Interviewer: The target is a DUF2087 domain-containing protein, with this sequence: MTIDRFFKEGKLLTIPRKTKDKELIFDYLSTQFSEEKSYTEKEVNEILKAFYPDYAILRRFLVDHHYLIRDAYGKSYQKNTEKISK

The starting nanobody, numbered sequentially like the target, is: EVQLVESGGGLVKPGGSLRLSCAASGFDFSTYPMAWFRQAPGKEREFVSAINVVGFTHYVDSVKGRFTISRDNAKNSLYLQMNSLRAEDTAVYYCAANTSFSERPSKYLYWGQGTLVTVSS

The two are predicted to dock like this:
């Protein structure tokens, strides 16, 4: 994977500044969510926390970049099926 | 060459337990979501359980509390601990791998040949 340089032992080292690198990383993170399941915010946080200490910024990026769809209350998340990853 | 090899199937009485194993080779196991599917005679292949690369798990409702999926990345192995087995659990069980976490069999790239589990008196 071209993203291997951003990870050490399965942990994300830093969030890269370049948009293309960010897209590769968030595309990869999105693969850890099932399109068949609705997630609570706690479940999203547990998945993202395993990759990076500031999981809230990852969650925000995934929603802002349309990898995840959040309900009006921010309590339920679904993978955006129209944003197909590889 | 990617290979997934299931083992641990057999004949067991209702209420019994079995532990299935899946040995993986030919890919970087630690970066792949993994799943178990099963197929009973005359039925379509159905989702049983899946685990992503960080250990988040999902189960079909009928097996919740009875089955436990786990992975050991150091051994390139996937497991399914099946407790309180019932006749309706009788099926061929398949190990599957995909680059994306999913419950749909059509999403899975790699499949084992299966291991038969028979739950009968």
């Amino acid at each position: 994977m071209t993203i291997d340089r951003f990870f050490k032992e399965g942990k994300l080292l830093t969030i890269p500044r370049k948009t293309k690198d960010k897209e590769l990383i968030f595309d990869y993170l999105s693969t850890q969510f099932s399109e068949e399941k609705s997630y609570t915010e706690k479940e999203v946080n547990e998945i993202l926390k395993a990759f990076y200490p500031d999981y809230a910024i990852l969650r925000r990026f995934l929603v802002d970049h349309h990898y995840l769809i959040r309900d009006a209350y921010g309590k339920s998340y679904q993978k955006n099926t129209e944003k197909i990853s590889k | 060459e990617v290979q997934l090899v299931e083992s641990g199937g057999g004949l067991v009485k209702p209420g019994g337990s079995l532990r299935l194993s899946c040995a993986a080779s030919g890919f970087d196991f630690s970066t792949y979501p993994m799943a178990w599917f099963r197929q009973a005679p005359g039925k379509e292949r159905e989702f049983v359980s899946a685990i992503n690369v960080v250990g988040f798990t999902h189960y079909v409702d009928s097996v919740k509390g009875r089955f436990t999926i786990s992975r050991d990345n150091a051994k390139n192995s996937l497991y399914l601990q099946m407790n309180s087995l019932r006749a309706e659990d009788t099926a061929v069980y398949y190990c599957a791998a995909n680059t994306s976490f999913s419950e749909r069999p059509s999403k899975y790239l790699y499949w084992g040949q299966g291991t038969l589990v028979t739950v009968s008196s």

Designer: All the structures and outcomes here come from computation, not from experiment.

Interviewer: Tell me whether F56Y affects how the binder binds the target.

Designer: It seems to: predicted binding weakens. The binder's F56, in CDR2, rests against the target's K37, Y39, E43 and I47. Tyrosine adds a hydroxyl that may be hard to accommodate there, though the variant has no reliable pose to confirm this. The starting design remains the baseline.

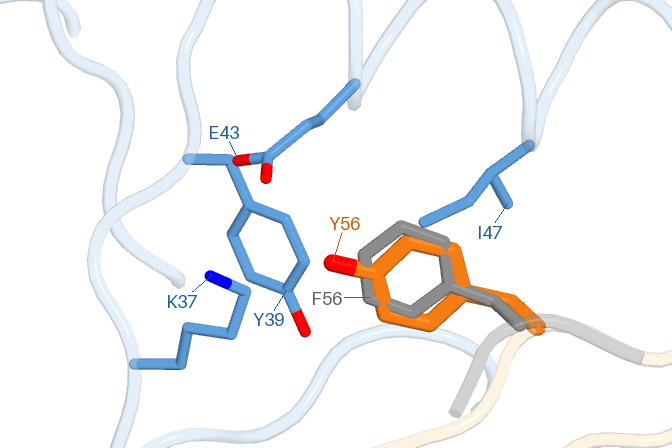
F56Y beside target K37, Y39, E43 and I47, with the old side chain gray, the new one orange and target residues blue. These views use one predicted model apiece and draw its polar contacts as dashes; the discussion ignores those that don't recur across predictions.

Interviewer: Is binding enhanced by the N52K variant?

Designer: No, it is predicted to be greatly diminished. N52 in CDR2 touches the target's Q32 and hydrogen-bonds to its backbone. With lysine, the binder cannot be placed with confidence. A long, charged side chain is probably a poor substitute for a short amide here.

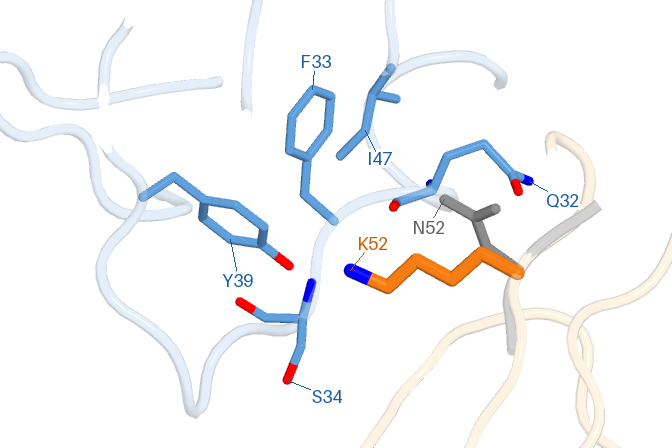
N52K laid onto the earlier design's pose, with target Q32, F33, S34, Y39 and I47.

Interviewer: How would you characterise the impact of E103R on the bound state?

Designer: The modelled bound state is strongly destabilised. E103 in CDR3 lies against the target's E36, so a positive charge might look attractive, yet no dependable pose emerges. The binder's R104 already pairs with E36, and a second arginine beside it may disturb the loop.

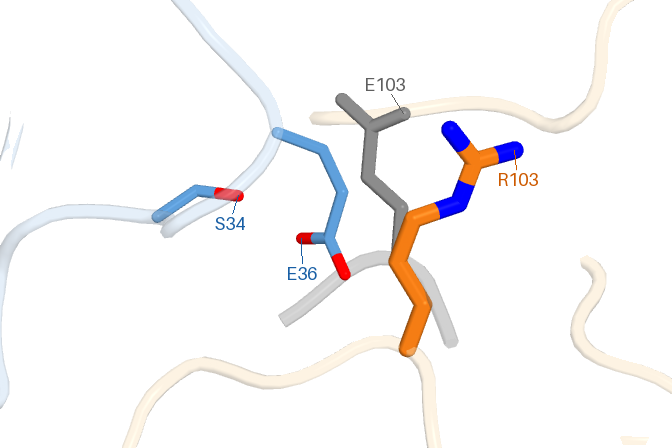
E103R with target S34 and E36.

Interviewer: Is S100E harmful or helpful?

Designer: Helpful, the prediction says, and it enters the baseline. S100 in CDR3 touches the target's T31 and hydrogen-bonds to its K79. Glutamate keeps the first contact, loses the second and comes near the like-charged target E35. Elsewhere, binder N52 stops packing against Q32, while binder E103 gains a hydrogen bond to target S34. That bond may help outweigh the costs.

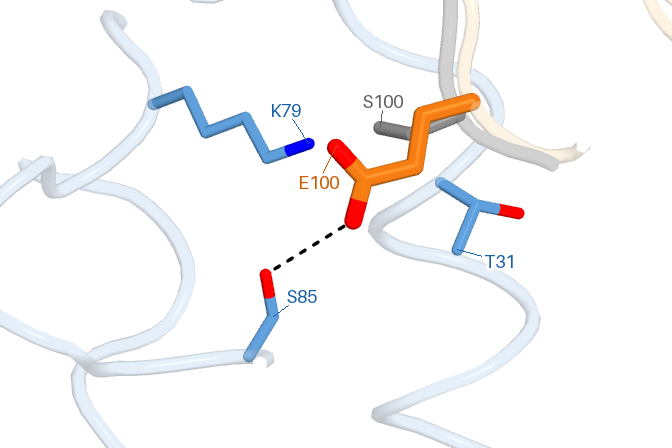
S100E with target T31, K79 and S85.

Interviewer: Does N52S together with F56V improve binding, or is it a liability?

Designer: It's a serious liability in the prediction. In the baseline, N52 bonds to the target's Q32 backbone and F56 covers the patch around its Y39 and I47. Smaller side chains may fall short of both, but the variant has no trustworthy pose, and I can't divide the blame.

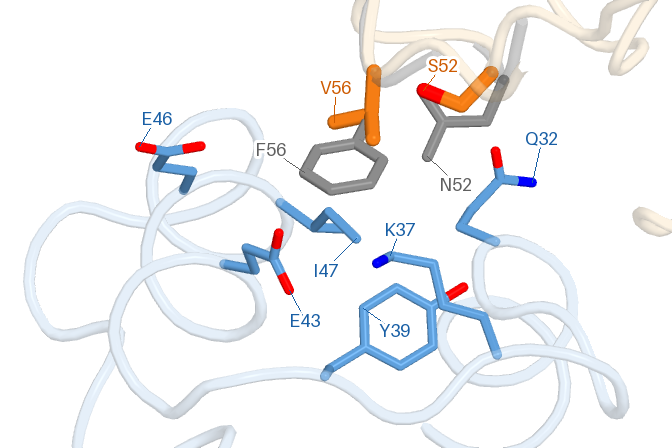
N52S and F56V laid onto the earlier design's pose, with target Q32, K37, Y39, E43, E46 and I47.

Interviewer: Tell me whether S102T affects binding.

Designer: It doesn't appear to in the prediction. Serine and threonine at this CDR3 position both just graze the target's S34. Binder E100 is no longer close to target E35, but that brings no evident benefit, and the baseline keeps serine.

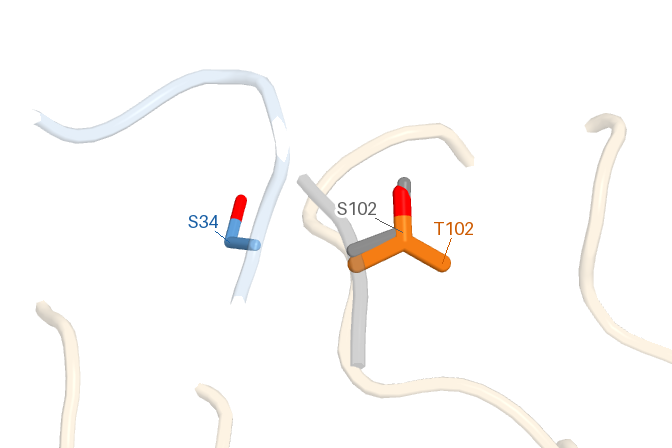
S102T with target S34.

Interviewer: Is binding enhanced by the N98S variant?

Designer: Yes, predicted binding is enhanced, and S98 joins the baseline. Neither residue at this CDR3 position makes a lasting contact with the target. Binder E100 again loses its proximity to target E35, but the previous trial shows the same without a gain, so the contacts don't explain this result.

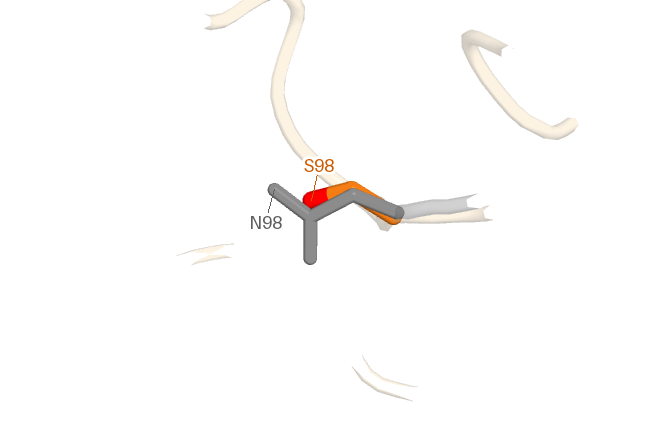
N98S, with no target residue close enough to be drawn.

Interviewer: How would you characterise the impact of D28T on the bound state?

Designer: The computed bound state is essentially unaltered. Neither aspartate nor threonine at this CDR1 position engages the target consistently, which probably explains why removing the charge matters little. The baseline keeps D28.

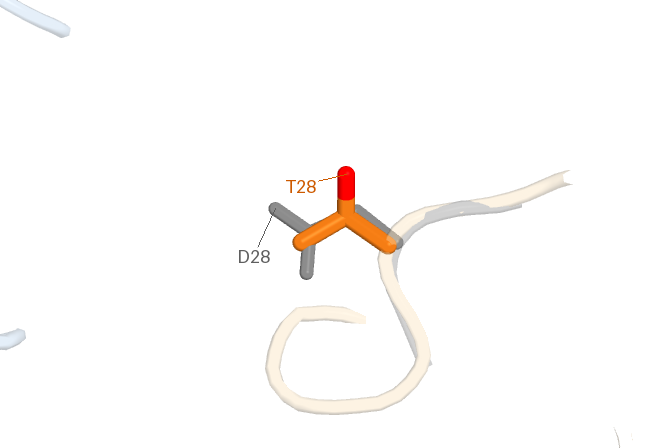
D28T, with no target residue near enough to show.

Interviewer: Is V53H harmful or helpful?

Designer: Very harmful, going by the prediction. V53 in CDR2 nestles against the target's Q32 and F51, and its backbone hydrogen-bonds to Q32. Histidine yields no convincing pose. I infer that its larger, more polar ring fits badly where a compact hydrophobic group sits.

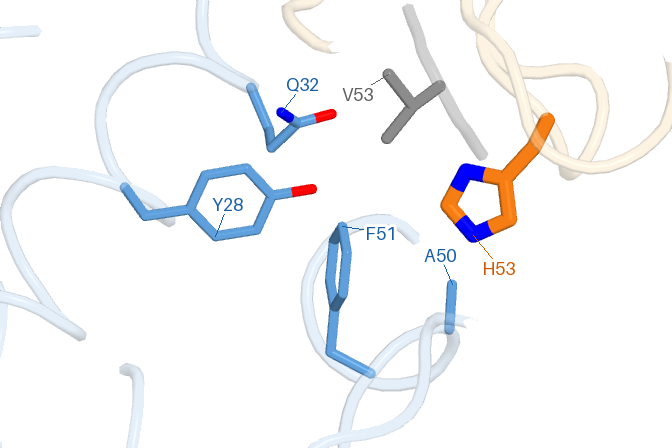
V53H with target Y28, Q32, A50 and F51.

Interviewer: Does combining T57P with S102T improve binding, or is it a liability?

Designer: It improves predicted binding, and both changes go into the baseline. Where S102 has no lasting contact, T102 hydrogen-bonds to the target's E36, as does the backbone of binder E103. In exchange, E103 loses its bond to target S34, and binder R104 its salt bridge to E36. Position 57 in CDR2 has no persistent contact before or after, though proline may stiffen that region. S102T alone is neutral on an earlier baseline and T57P is never tried alone, so neither can take the credit.

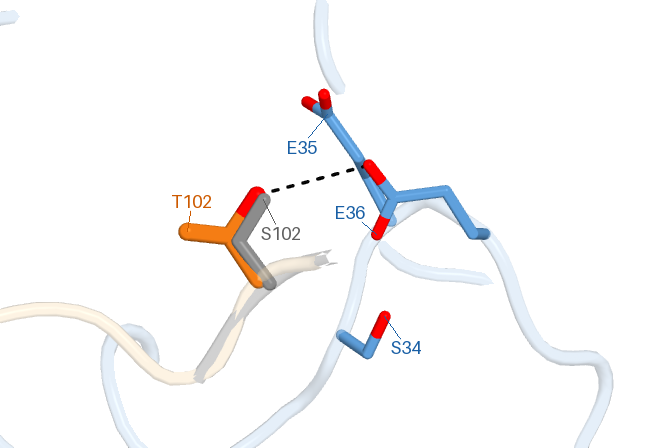
S102T with target S34, E35 and E36.

Interviewer: Tell me whether V54F with E103L affects binding.

Designer: It seems to: modelled binding weakens sharply. V54 in CDR2 sits on the target's hydrophobic I47, A50 and F51. Phenylalanine keeps those contacts and reaches Q32, but binder V53 loses touch with F51, which suggests crowding. L103 still lies against target E36 but lacks the backbone hydrogen bond, while binder R104 regains its salt bridge there. Either change could be responsible, and neither is kept.

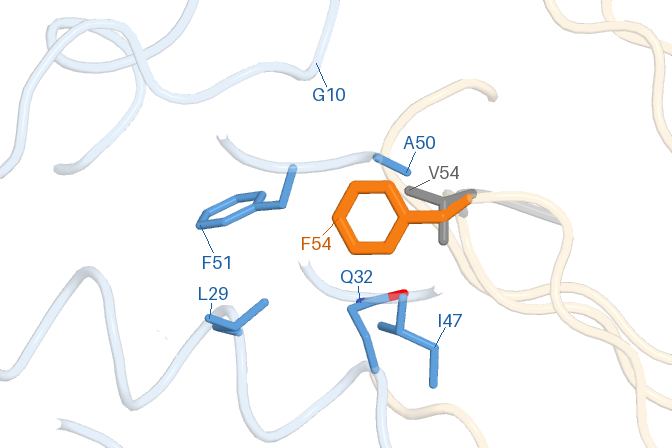
V54F with target G10, L29, Q32, I47, A50 and F51.

Interviewer: Is binding enhanced by the variant carrying H58K and R104S?

Designer: No, it is expected to be much diminished. H58 in CDR2 only brushes the target's S34, E36 and K37, whereas R104 now forms a salt bridge with target E35. Serine cannot supply that charge, and lysine at 58 might repel K37. With no settled pose and two changes at once, both explanations are tentative.

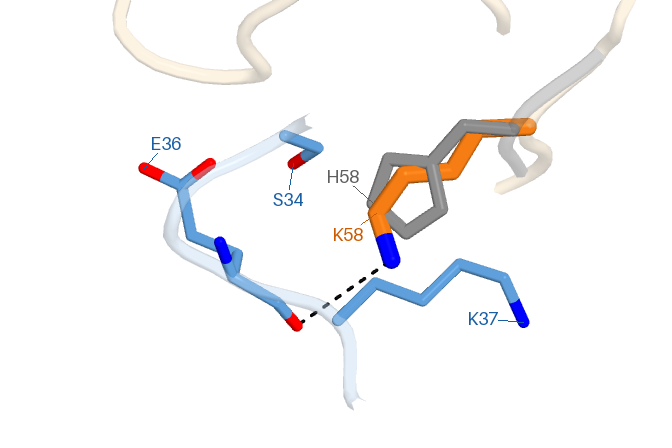
H58K with target S34, E36 and K37.

Interviewer: How would you characterise the impact of D28T on the present baseline?

Designer: The predicted bound state is again about the same. This CDR1 position still has no sustained contact with the target, whichever residue it holds, and aspartate stays.

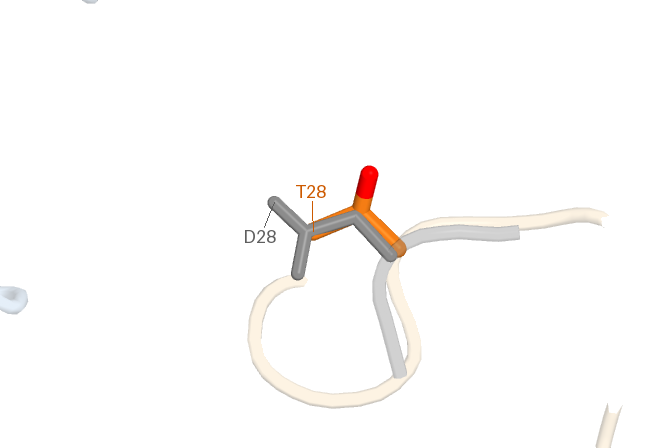
D28T, with no target residue within drawing range.

Interviewer: Is V53K with R104K harmful or helpful?

Designer: Severely harmful, as modelled, and the pose becomes uncertain. Lysine at 53 would bring a charge to where valine meets the target's Q32 and F51. Lysine at 104 stays positive but may not reproduce arginine's geometry with target E35. V53H makes me suspect position 53, although this trial doesn't separate the two.

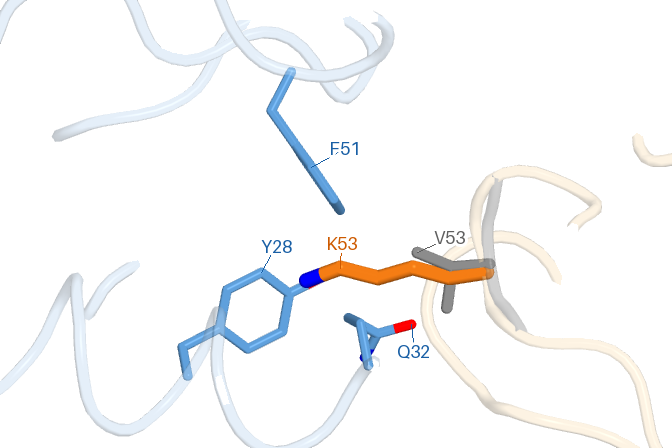
V53K laid onto the earlier design's pose, with target Y28, Q32 and F51.

Interviewer: Does G55S improve binding, or is it a liability?

Designer: Neither; it's predicted to be neutral. Although it lies between the binder's V54 and F56, position 55 makes no regular target contact as glycine or serine. A small side chain seems tolerated, but the baseline keeps glycine.

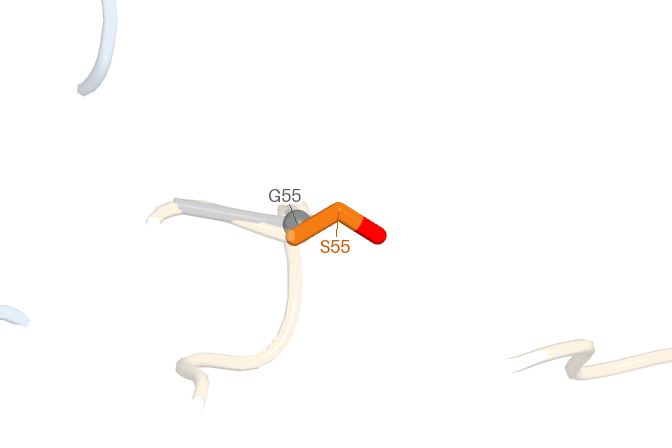
G55S, with no target residue close enough to appear.

Interviewer: Tell me whether E103L alone affects binding.

Designer: It seems to: computed binding weakens. Leucine stays against the target's E36 and removes a like-charge pairing, yet both the backbone at 103 and binder T102 lose their hydrogen bonds to E36. Those bonds may be worth more than the repulsion costs. The drop is smaller than with V54F included, suggesting that phenylalanine adds harm in that pair.

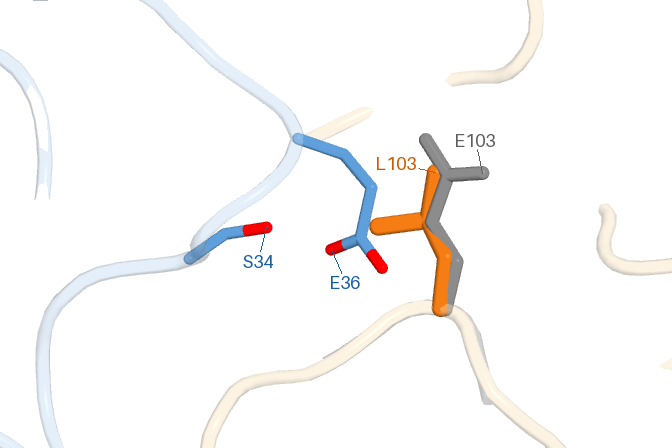
E103L with target S34 and E36.

Interviewer: Which design comes out best overall?

Designer: The one carrying T57P, N98S, S100E and S102T. It is predicted to bind far better than the start, and its interface is modelled with confidence. Its sequence is: EVQLVESGGGLVKPGGSLRLSCAASGFDFSTYPMAWFRQAPGKEREFVSAINVVGFPHYVDSVKGRFTISRDNAKNSLYLQMNSLRAEDTAVYYCAASTEFTERPSKYLYWGQGTLVTVSS

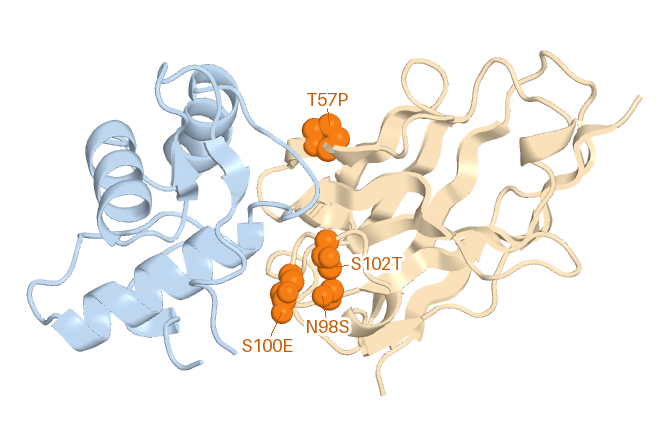
The whole final complex, with the target pale blue, the binder pale orange and the side chains that differ from the start as orange spheres.

Interviewer: What does this target want from a binder?

Designer: In CDR2, the predictions favour a close, largely hydrophobic fit. The short amide of N52 and the backbone of V53 hydrogen-bond to target Q32. Compact valines at 53 and 54 together cover target I47, A50 and F51, and a plain phenyl ring at 56 lies across target K37, Y39, E43, E46 and I47.

In CDR3, they favour polar contacts along the target's stretch from T31 to E36. Binder E100 rests on T31, while F101 bonds to it backbone to backbone and lies against Q32, F33 and S34. T102 and the backbone of E103 hydrogen-bond to E36, and R104 offers a positive charge to E35. Away from the contacts, they favour serine at 98, and proline at 57 in company with T102.

They disfavour lysine at 52, histidine at 53, tyrosine at 56, arginine or leucine at 103 and probably extra bulk at 54. Shrinking 52 and 56, putting lysine at 53 or 58, and replacing R104 also look risky, though that evidence comes only from paired changes.